A binder for this site on the receiver domain of a Methylocystis signal transduction histidine kinase faces mixed chemistry. An exposed helix offers isoleucine, methionine and cysteine side chains, but acidic residues border them, so the binder meets oily surface and negative charge within a short distance.

Target sequence: MASSTLRGKRVLIVEDESIIAMMLECELNDGGCDVVGPVPSVEDALRLIDRERLDCALLDYRLVDETSGRVASVLAERNVPFLLMTGHCAGDLPAELRDKTLLQKPVTGKALRAALEAILDIAAANGKA

Starting design, a three-helix minibinder of 63 residues: SDEEFARLLAEFRGIILAARRRGYATPKERRDFQRVYRKLMKFMDASPAYERAVVKMIREAEA

This is the structural model for those sequences.
């Protein structure tokens, strides 16, 4: 059953693997989300954050020749909730990111949707996002 | 059925490999990807064994 929590939510995807980006887009569209992006780089992500209203974001931590840590920092400053995807354990992350919601790859559709619902529910409970 | 799943997975693998070889997915490949993956999602929702097979194929295609 698709959750009303996800319907109509604008979700940024930052992912440099085009196949994975298409999979994530398909999963989110099936859940009723509006996908912003996907984009493969920090620079492109920051441009979209400046231009688009976002409800949340889904970030692959490791990108080509960079990490998405700076994107995570900007999203945090703007009170936009996000999930980090990683192929490794949390120990590979900077300390300030270790308490964020993480998804270990490979990310399944059920796990992805449940995690997105959770961060959006927390944001709604805070009543200010 | 297992036979339908195998055909879908083979088609999906073919789309992935062609797009990776080219460096981008054509508009047709994007449409075919969406159609095939949505069907695979139904199998994955029904059984962890199907989900594991799709995930394994994706990991192998990334290598």
């Amino acid at each position: 059953m698709a959750s009303s929590t996800l319907r109509g939510k604008r979700v940024l995807i930052v992912e440099d693997e085009s196949i994975i980006a298409m999979m994530l887009e398909c999963e989110l569209n099936d859940g009723g989300c509006d996908v912003v992006g996907p984009v493969p780089s920090v620079e492109d992500a920051l441009r979209l954050i400046d231009r688009e209203r976002l409800d949340c974001a889904l970030l692959d931590y490791r990108l080509v020749d960079e990490t998405s840590g700076r994107v995570a920092s900007v999203l945090a400053e703007r009170n936009v909730p996000f999930l980090l995807m990683t192929g490794h354990c949390a120990g590979d992350l900077p300390a300030e990111l270790r308490d964020k919601t993480l998804l270990q790859k490979p990310v399944t559709g059920k796990a992805l949707r449940a995690a997105l619902e959770a961060i959006l529910d927390i944001a709604a409970a805070n009543g200010k996002a | 059925s297992d036979e339908e799943f195998a055909r879908l997975l083979a088609e999906f693998r073919g789309i992935i490999l062609a797009a990776r070889r080219r460096g981008y997915a054509t508009p047709k490949e994007r449409r075919d990807f969406q159609r095939v993956y949505r069907k695979l999602m139904k199998f994955m929702d029904a059984s962890p064994a199907y989900e594991r097979a799709v995930v394994k194929m994706i990991r192998e295609a990334e290598a």

All structures and outcomes here are computed from models of the interface, and none is measured. Each candidate is made from, and compared with, the working design, meaning the best sequence so far.

With R21A, the model predicts essentially unaltered binding. Neither arginine nor alanine at this position in binder helix 1 makes a lasting contact with the target, which probably explains the indifference. The working design keeps R21.

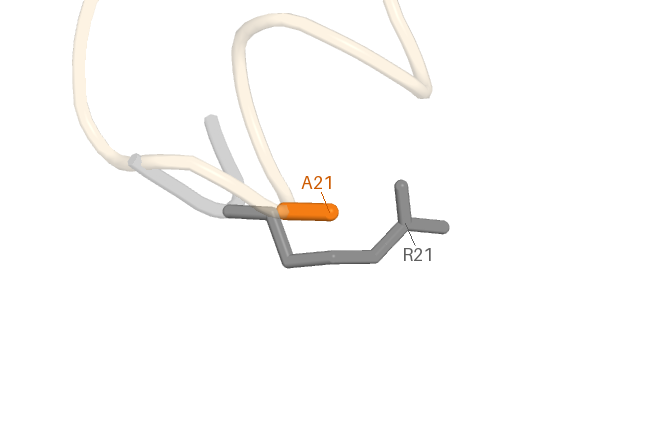
R21A, with the old side chain gray and the new one orange; target residues, blue in other close-ups, are too distant to be drawn. The close-ups each come from a single predicted structure, whose polar contacts are dashed; the discussion ignores those that don't recur across predictions.

Y37A, M41R and R59Q together worsen predicted affinity sharply. In the working design, Y37 of helix 2 lies against target M23, C26 and E27 and hydrogen-bonds to E27. Binder M41 meets target E27 and D30, and binder R59 rests on target P106. The candidate cannot be placed reliably on the target and is dropped. Losing the tyrosine ring is a plausible cause, though the substitutions cannot be separated.

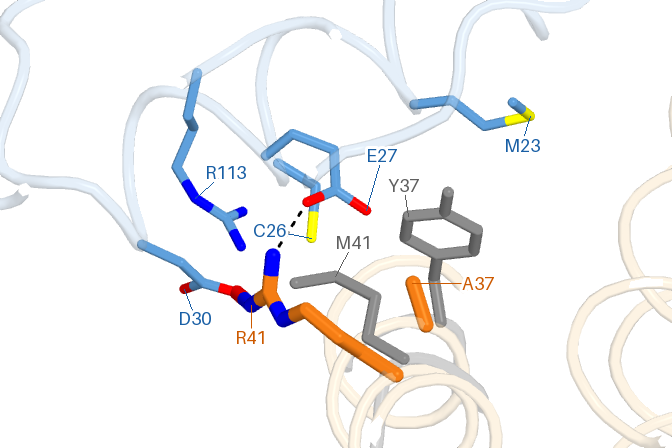
M41R and Y37A, with target M23, C26, E27, D30 and R113.

The I16T candidate is expected to bind on par with the working design. Threonine retains this helix 1 position's contact with target I19, and binder E62 gains one with target I20. Branched like isoleucine and carrying a methyl group, threonine may offer enough nonpolar surface. I16 stays.

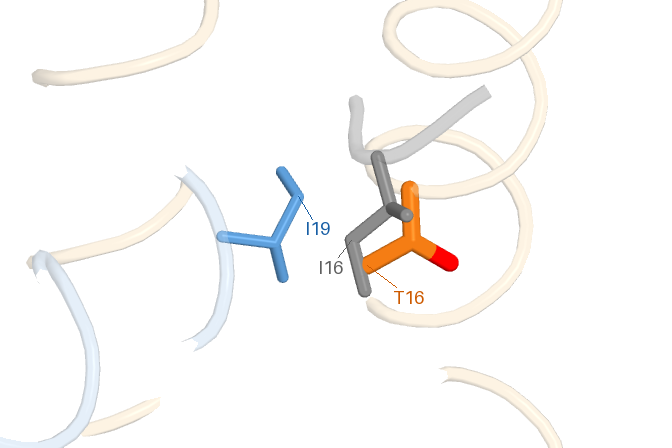
I16T, with target I19.

Under E51D, V55A and I58P, modelled binding is far worse. All lie in helix 3, where E51 grazes target T108, V55 sits against target P106 and I58 covers target M23. The candidate has no dependable binding geometry, so its contacts are unknown. Proline may distort the helix while alanine removes packing surface, but neither effect is isolated. None is kept.

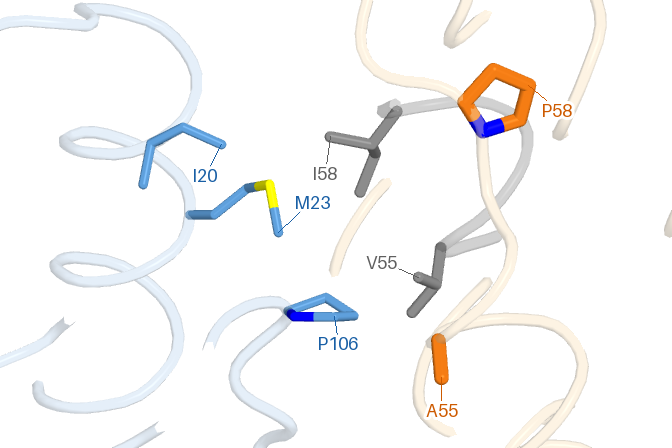
I58P and V55A, laid onto the working design's pose, with target I20, M23 and P106.

Weaker binding is computed for Y37R. Arginine still reaches target C26 and E27 and forms salt bridges with E27 and D30, but gives up tyrosine's contact with target M23. Binder F33 also loses target I19, and binder M41 loses target E27 and D30. In return, binder A19 and R20 meet target I19, and the backbone of binder G23 hydrogen-bonds to target S18. Exposed charge pairs apparently do not repay the lost packing along helix 2, and Y37 remains.

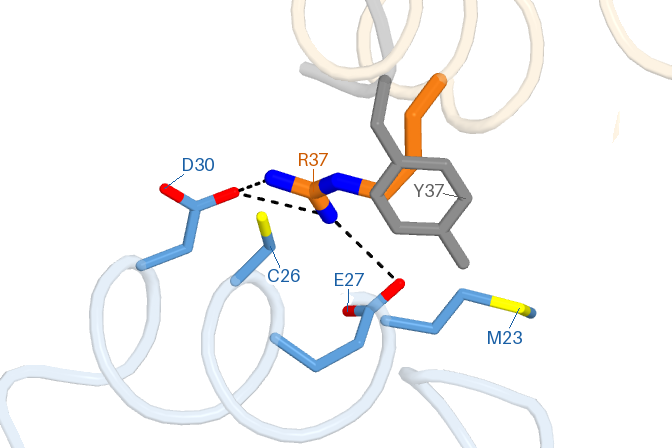
Y37R, with target M23, C26, E27 and D30.

In the candidate carrying I16F, F33Y and R38F, predicted recognition of the target is much poorer. Beforehand, I16 touches target I19, F33 of helix 2 nestles among target I19, M22 and M23, and R38 has no consistent partner. Afterwards, the binder's placement is uncertain. Extra bulk at 16 or a hydroxyl in the oily patch could be responsible. The working design is unchanged.

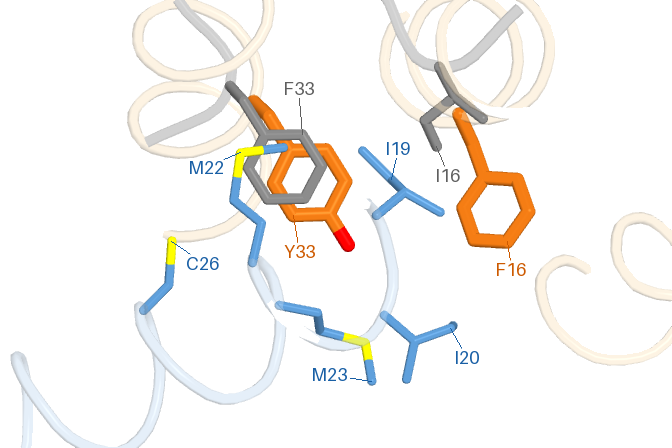
F33Y and I16F, with target I19, I20, M22, M23 and C26.

For A25L, F33E and R59K, the model gives severely impaired binding. A25, in a binder loop, only brushes target M22, while F33 covers the hydrophobic patch and R59 meets target P106. No trustworthy arrangement emerges for the candidate, which is set aside. A carboxylate in place of the phenyl ring is the likeliest culprit, since burying charge is costly, but that is an inference.

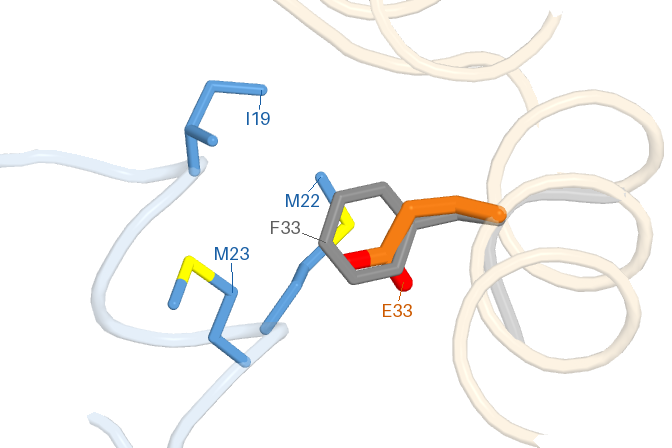
F33E, laid onto the working design's pose, with target I19, M22 and M23.

Y37V, M41H and E62F lower predicted affinity. V37 scarcely reaches target E27, and H41 trades methionine's packing for a hydrogen bond to that residue. In helix 3, F62 replaces a negative charge near target E17 with a ring against target E17, I19, I20 and M23. Binder I16 shifts from target I19 to M23, and target I19 also loses binder F33 while gaining binder A19 and R20. Losses in helix 2 could be masking gains elsewhere. Nothing is carried forward.

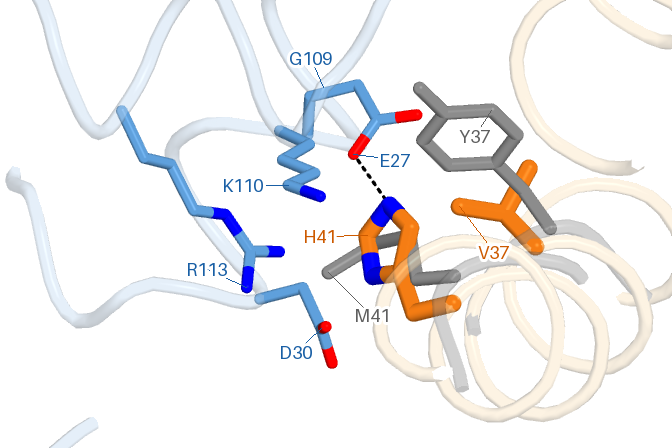
M41H and Y37V, with the old binder laid onto the new pose, beside target E27, D30, G109, K110 and R113.

The D45E candidate is predicted to bind about as well as the working design. Aspartate, late in helix 2, only skims target K110 and R113, and the longer glutamate finds no stable contact. There seems to be little at stake here, and D45 is retained.

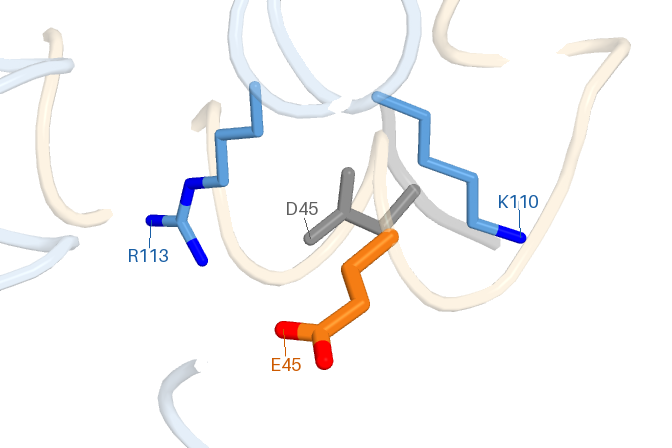
D45E, with target K110 and R113.

Under I58L, computed binding is practically unaffected. Leucine lies against target M23 as isoleucine does, suggesting that either aliphatic shape serves. The working design keeps I58.

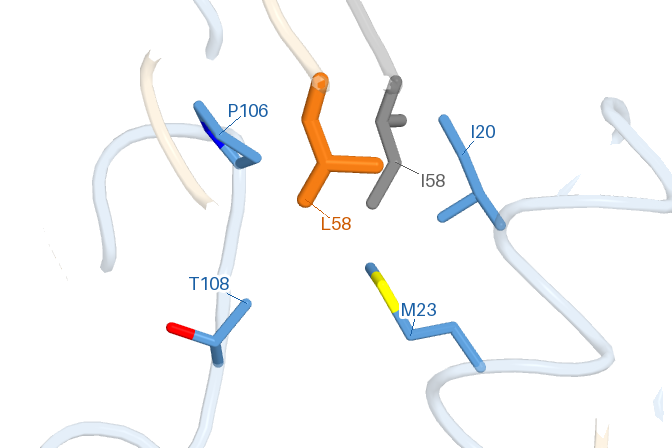
I58L, with target I20, M23, P106 and T108.

Much weaker binding is computed for Y37W. Tyrosine fits against target M23, C26 and E27, whereas the tryptophan candidate cannot be positioned with confidence. The larger indole may not fit, and it cannot put a hydrogen-bonding group where the hydroxyl sits. Aromatic character alone appears insufficient, and Y37 stays.

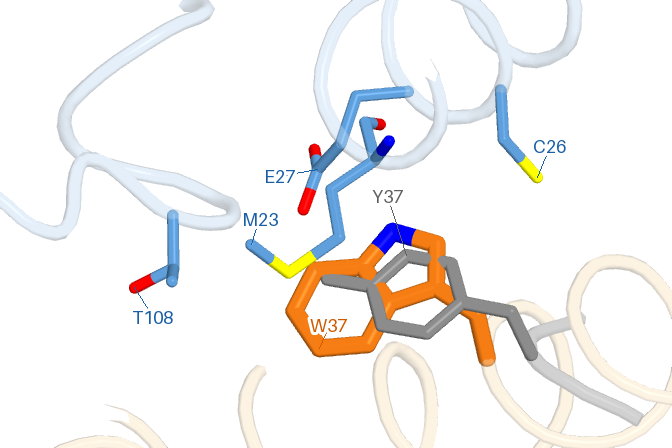
Y37W, with target M23, C26, E27 and T108.

In the E62L candidate, predicted recognition is far better. Glutamate holds a negative charge close to target E17, while leucine settles against target E17, I19 and I20. The substitution probably both relieves repulsion and extends the nonpolar cover over the target helix. This candidate becomes the working design.

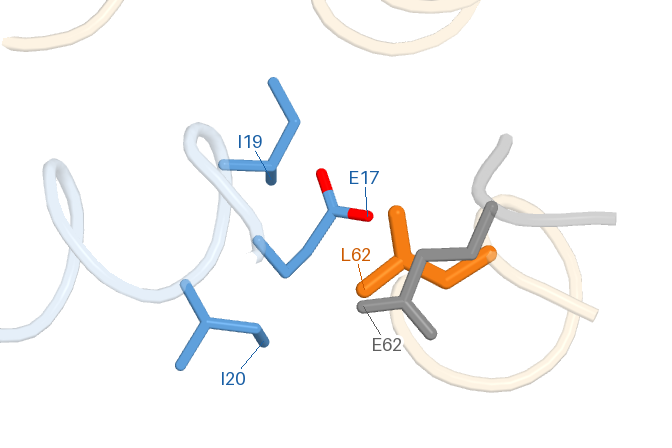
E62L, with target E17, I19 and I20.

With I16D, the model predicts greatly impaired binding. Aspartate still touches target I19, but binder L62 loses its contact with that residue. Neutral threonine is tolerated at 16 in the starting design, so the likely problem is a full charge against a hydrophobic side chain. I16 is kept.

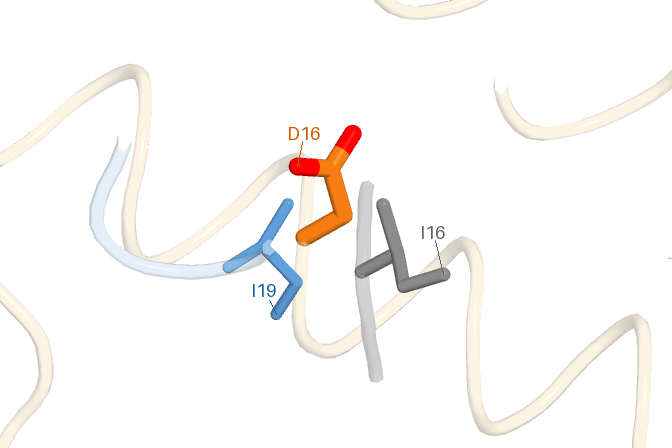
I16D, with target I19.

L62Y worsens predicted affinity by a wide margin. Tyrosine stays against target E17 and I20 and adds a hydrogen bond to E17, but leaves target I19, which binder A19 now contacts. The new bond seems a poor exchange for leucine's compact fit against the target isoleucines. L62 remains.

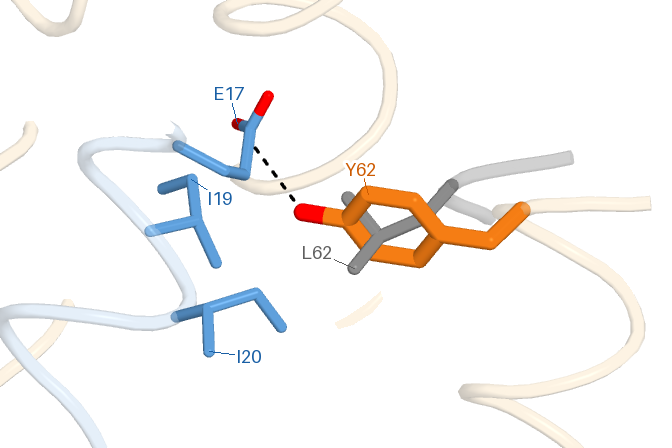
L62Y, with target E17, I19 and I20.

The candidate with A19I, A25V and Q34R is expected to bind more strongly than the working design. In helix 1, isoleucine turns alanine's glancing contact with target I19 into firm packing. In the loop, valine keeps the contact with target M22 that A25 makes in the working design. In helix 2, arginine lies against target C26, which glutamine hardly reaches. Fuller coverage of the patch's rim may explain the gain, though no single substitution can be credited. All three enter the working design.

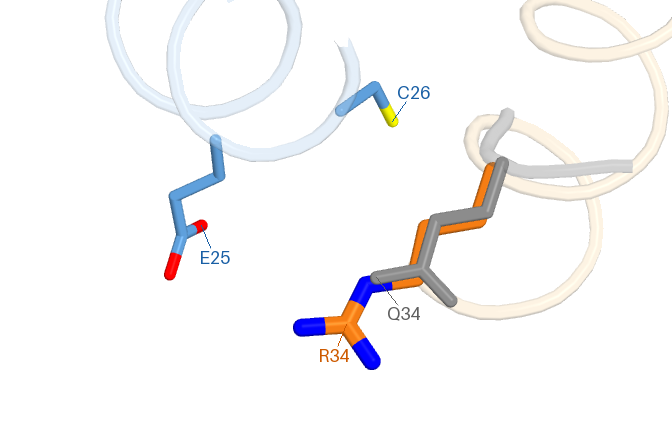
Q34R, with target E25 and C26.

Under binder substitutions I19L, F33Y and M44Q, modelled binding is far worse, and the binder shifts on the target. L19 still meets target I19, but Y33 leaves it, keeping target M22 and M23 and adding C26. Q44 swaps methionine's contact with target T108 for a backbone hydrogen bond with target K110. Binder I16, Y37 and M41 lose target I19, M23 and C26, respectively. The gains do not compensate: a backbone hydrogen bond from binder G23 to target S18, a salt bridge from binder R38 to target D30, and contact between binder L62 and target M23. The added hydroxyl may displace the ring at 33, but its effect is not isolated. The candidate is dropped.

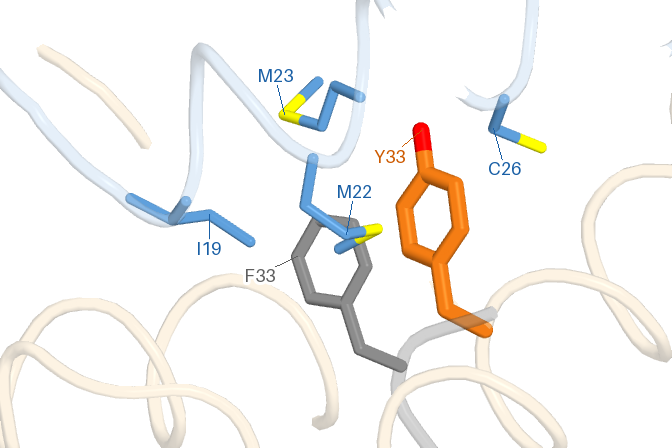
F33Y, with target I19, M22, M23 and C26.

Far weaker binding is computed for binder substitutions I19F, F33S and R59F. F19 and F59 keep their positions' contacts with target I19 and P106, but S33 only grazes target M22, giving up the ring's broad coverage. Binder F12 moves onto target M22 and M23, and binder R34 onto target M22, while binder V25 and R30 lose that methionine and L62 loses target I19. This looks like a rearrangement around the missing ring, although the new phenylalanines may contribute. None is adopted.

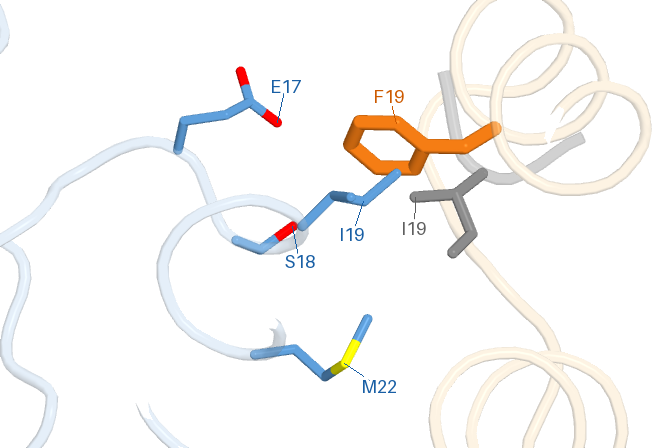
Binder I19F, with target E17, S18, I19 and M22.

The best design overall carries A19I, A25V, Q34R and E62L. It is predicted to bind far better than the start, and its interface is modelled with confidence.

Final sequence: SDEEFARLLAEFRGIILAIRRRGYVTPKERRDFRRVYRKLMKFMDASPAYERAVVKMIREALA

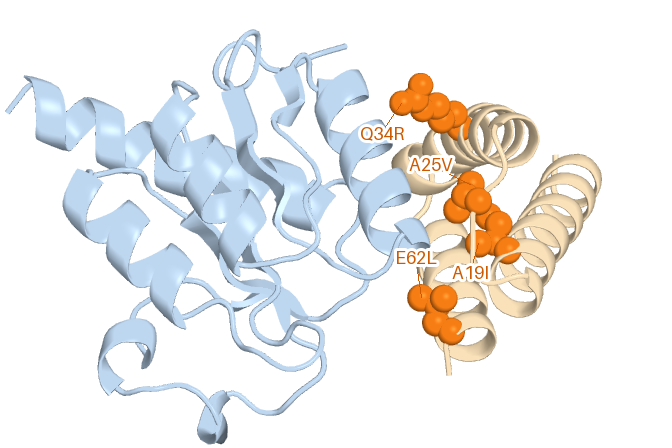
The final complex, with the target pale blue, the binder pale orange and the side chains that differ from the start as orange spheres.

The predictions favor nonpolar cover over target I19, I20, M22 and M23. Binder F33 occupies the middle, and every candidate replacing it fares far worse, though always alongside other substitutions. Position 37 favors tyrosine, whose ring reaches target M23 and C26 while it hydrogen-bonds to E27. Position 62 favors leucine beside target E17, I19 and I20, the clearest single gain.

Around this core, the models favor an uncharged side chain at binder 16, isoleucine or leucine at 58, and binder I19, V25 and R34 as a group. Binder R20 pairs with target E17, M41 lies across target C26, E27 and D30, and V55 and R59 cover target P106, although their individual worth is untested. The substitutions tried at binder 21 and 45 matter little. The predictions argue against acidic residues at 16 or 62, tyrosine at 62, arginine or tryptophan at 37 and, less certainly, proline within helix 3. Across these candidates, they disfavor hydrogen bonds and salt bridges gained at the expense of hydrophobic packing.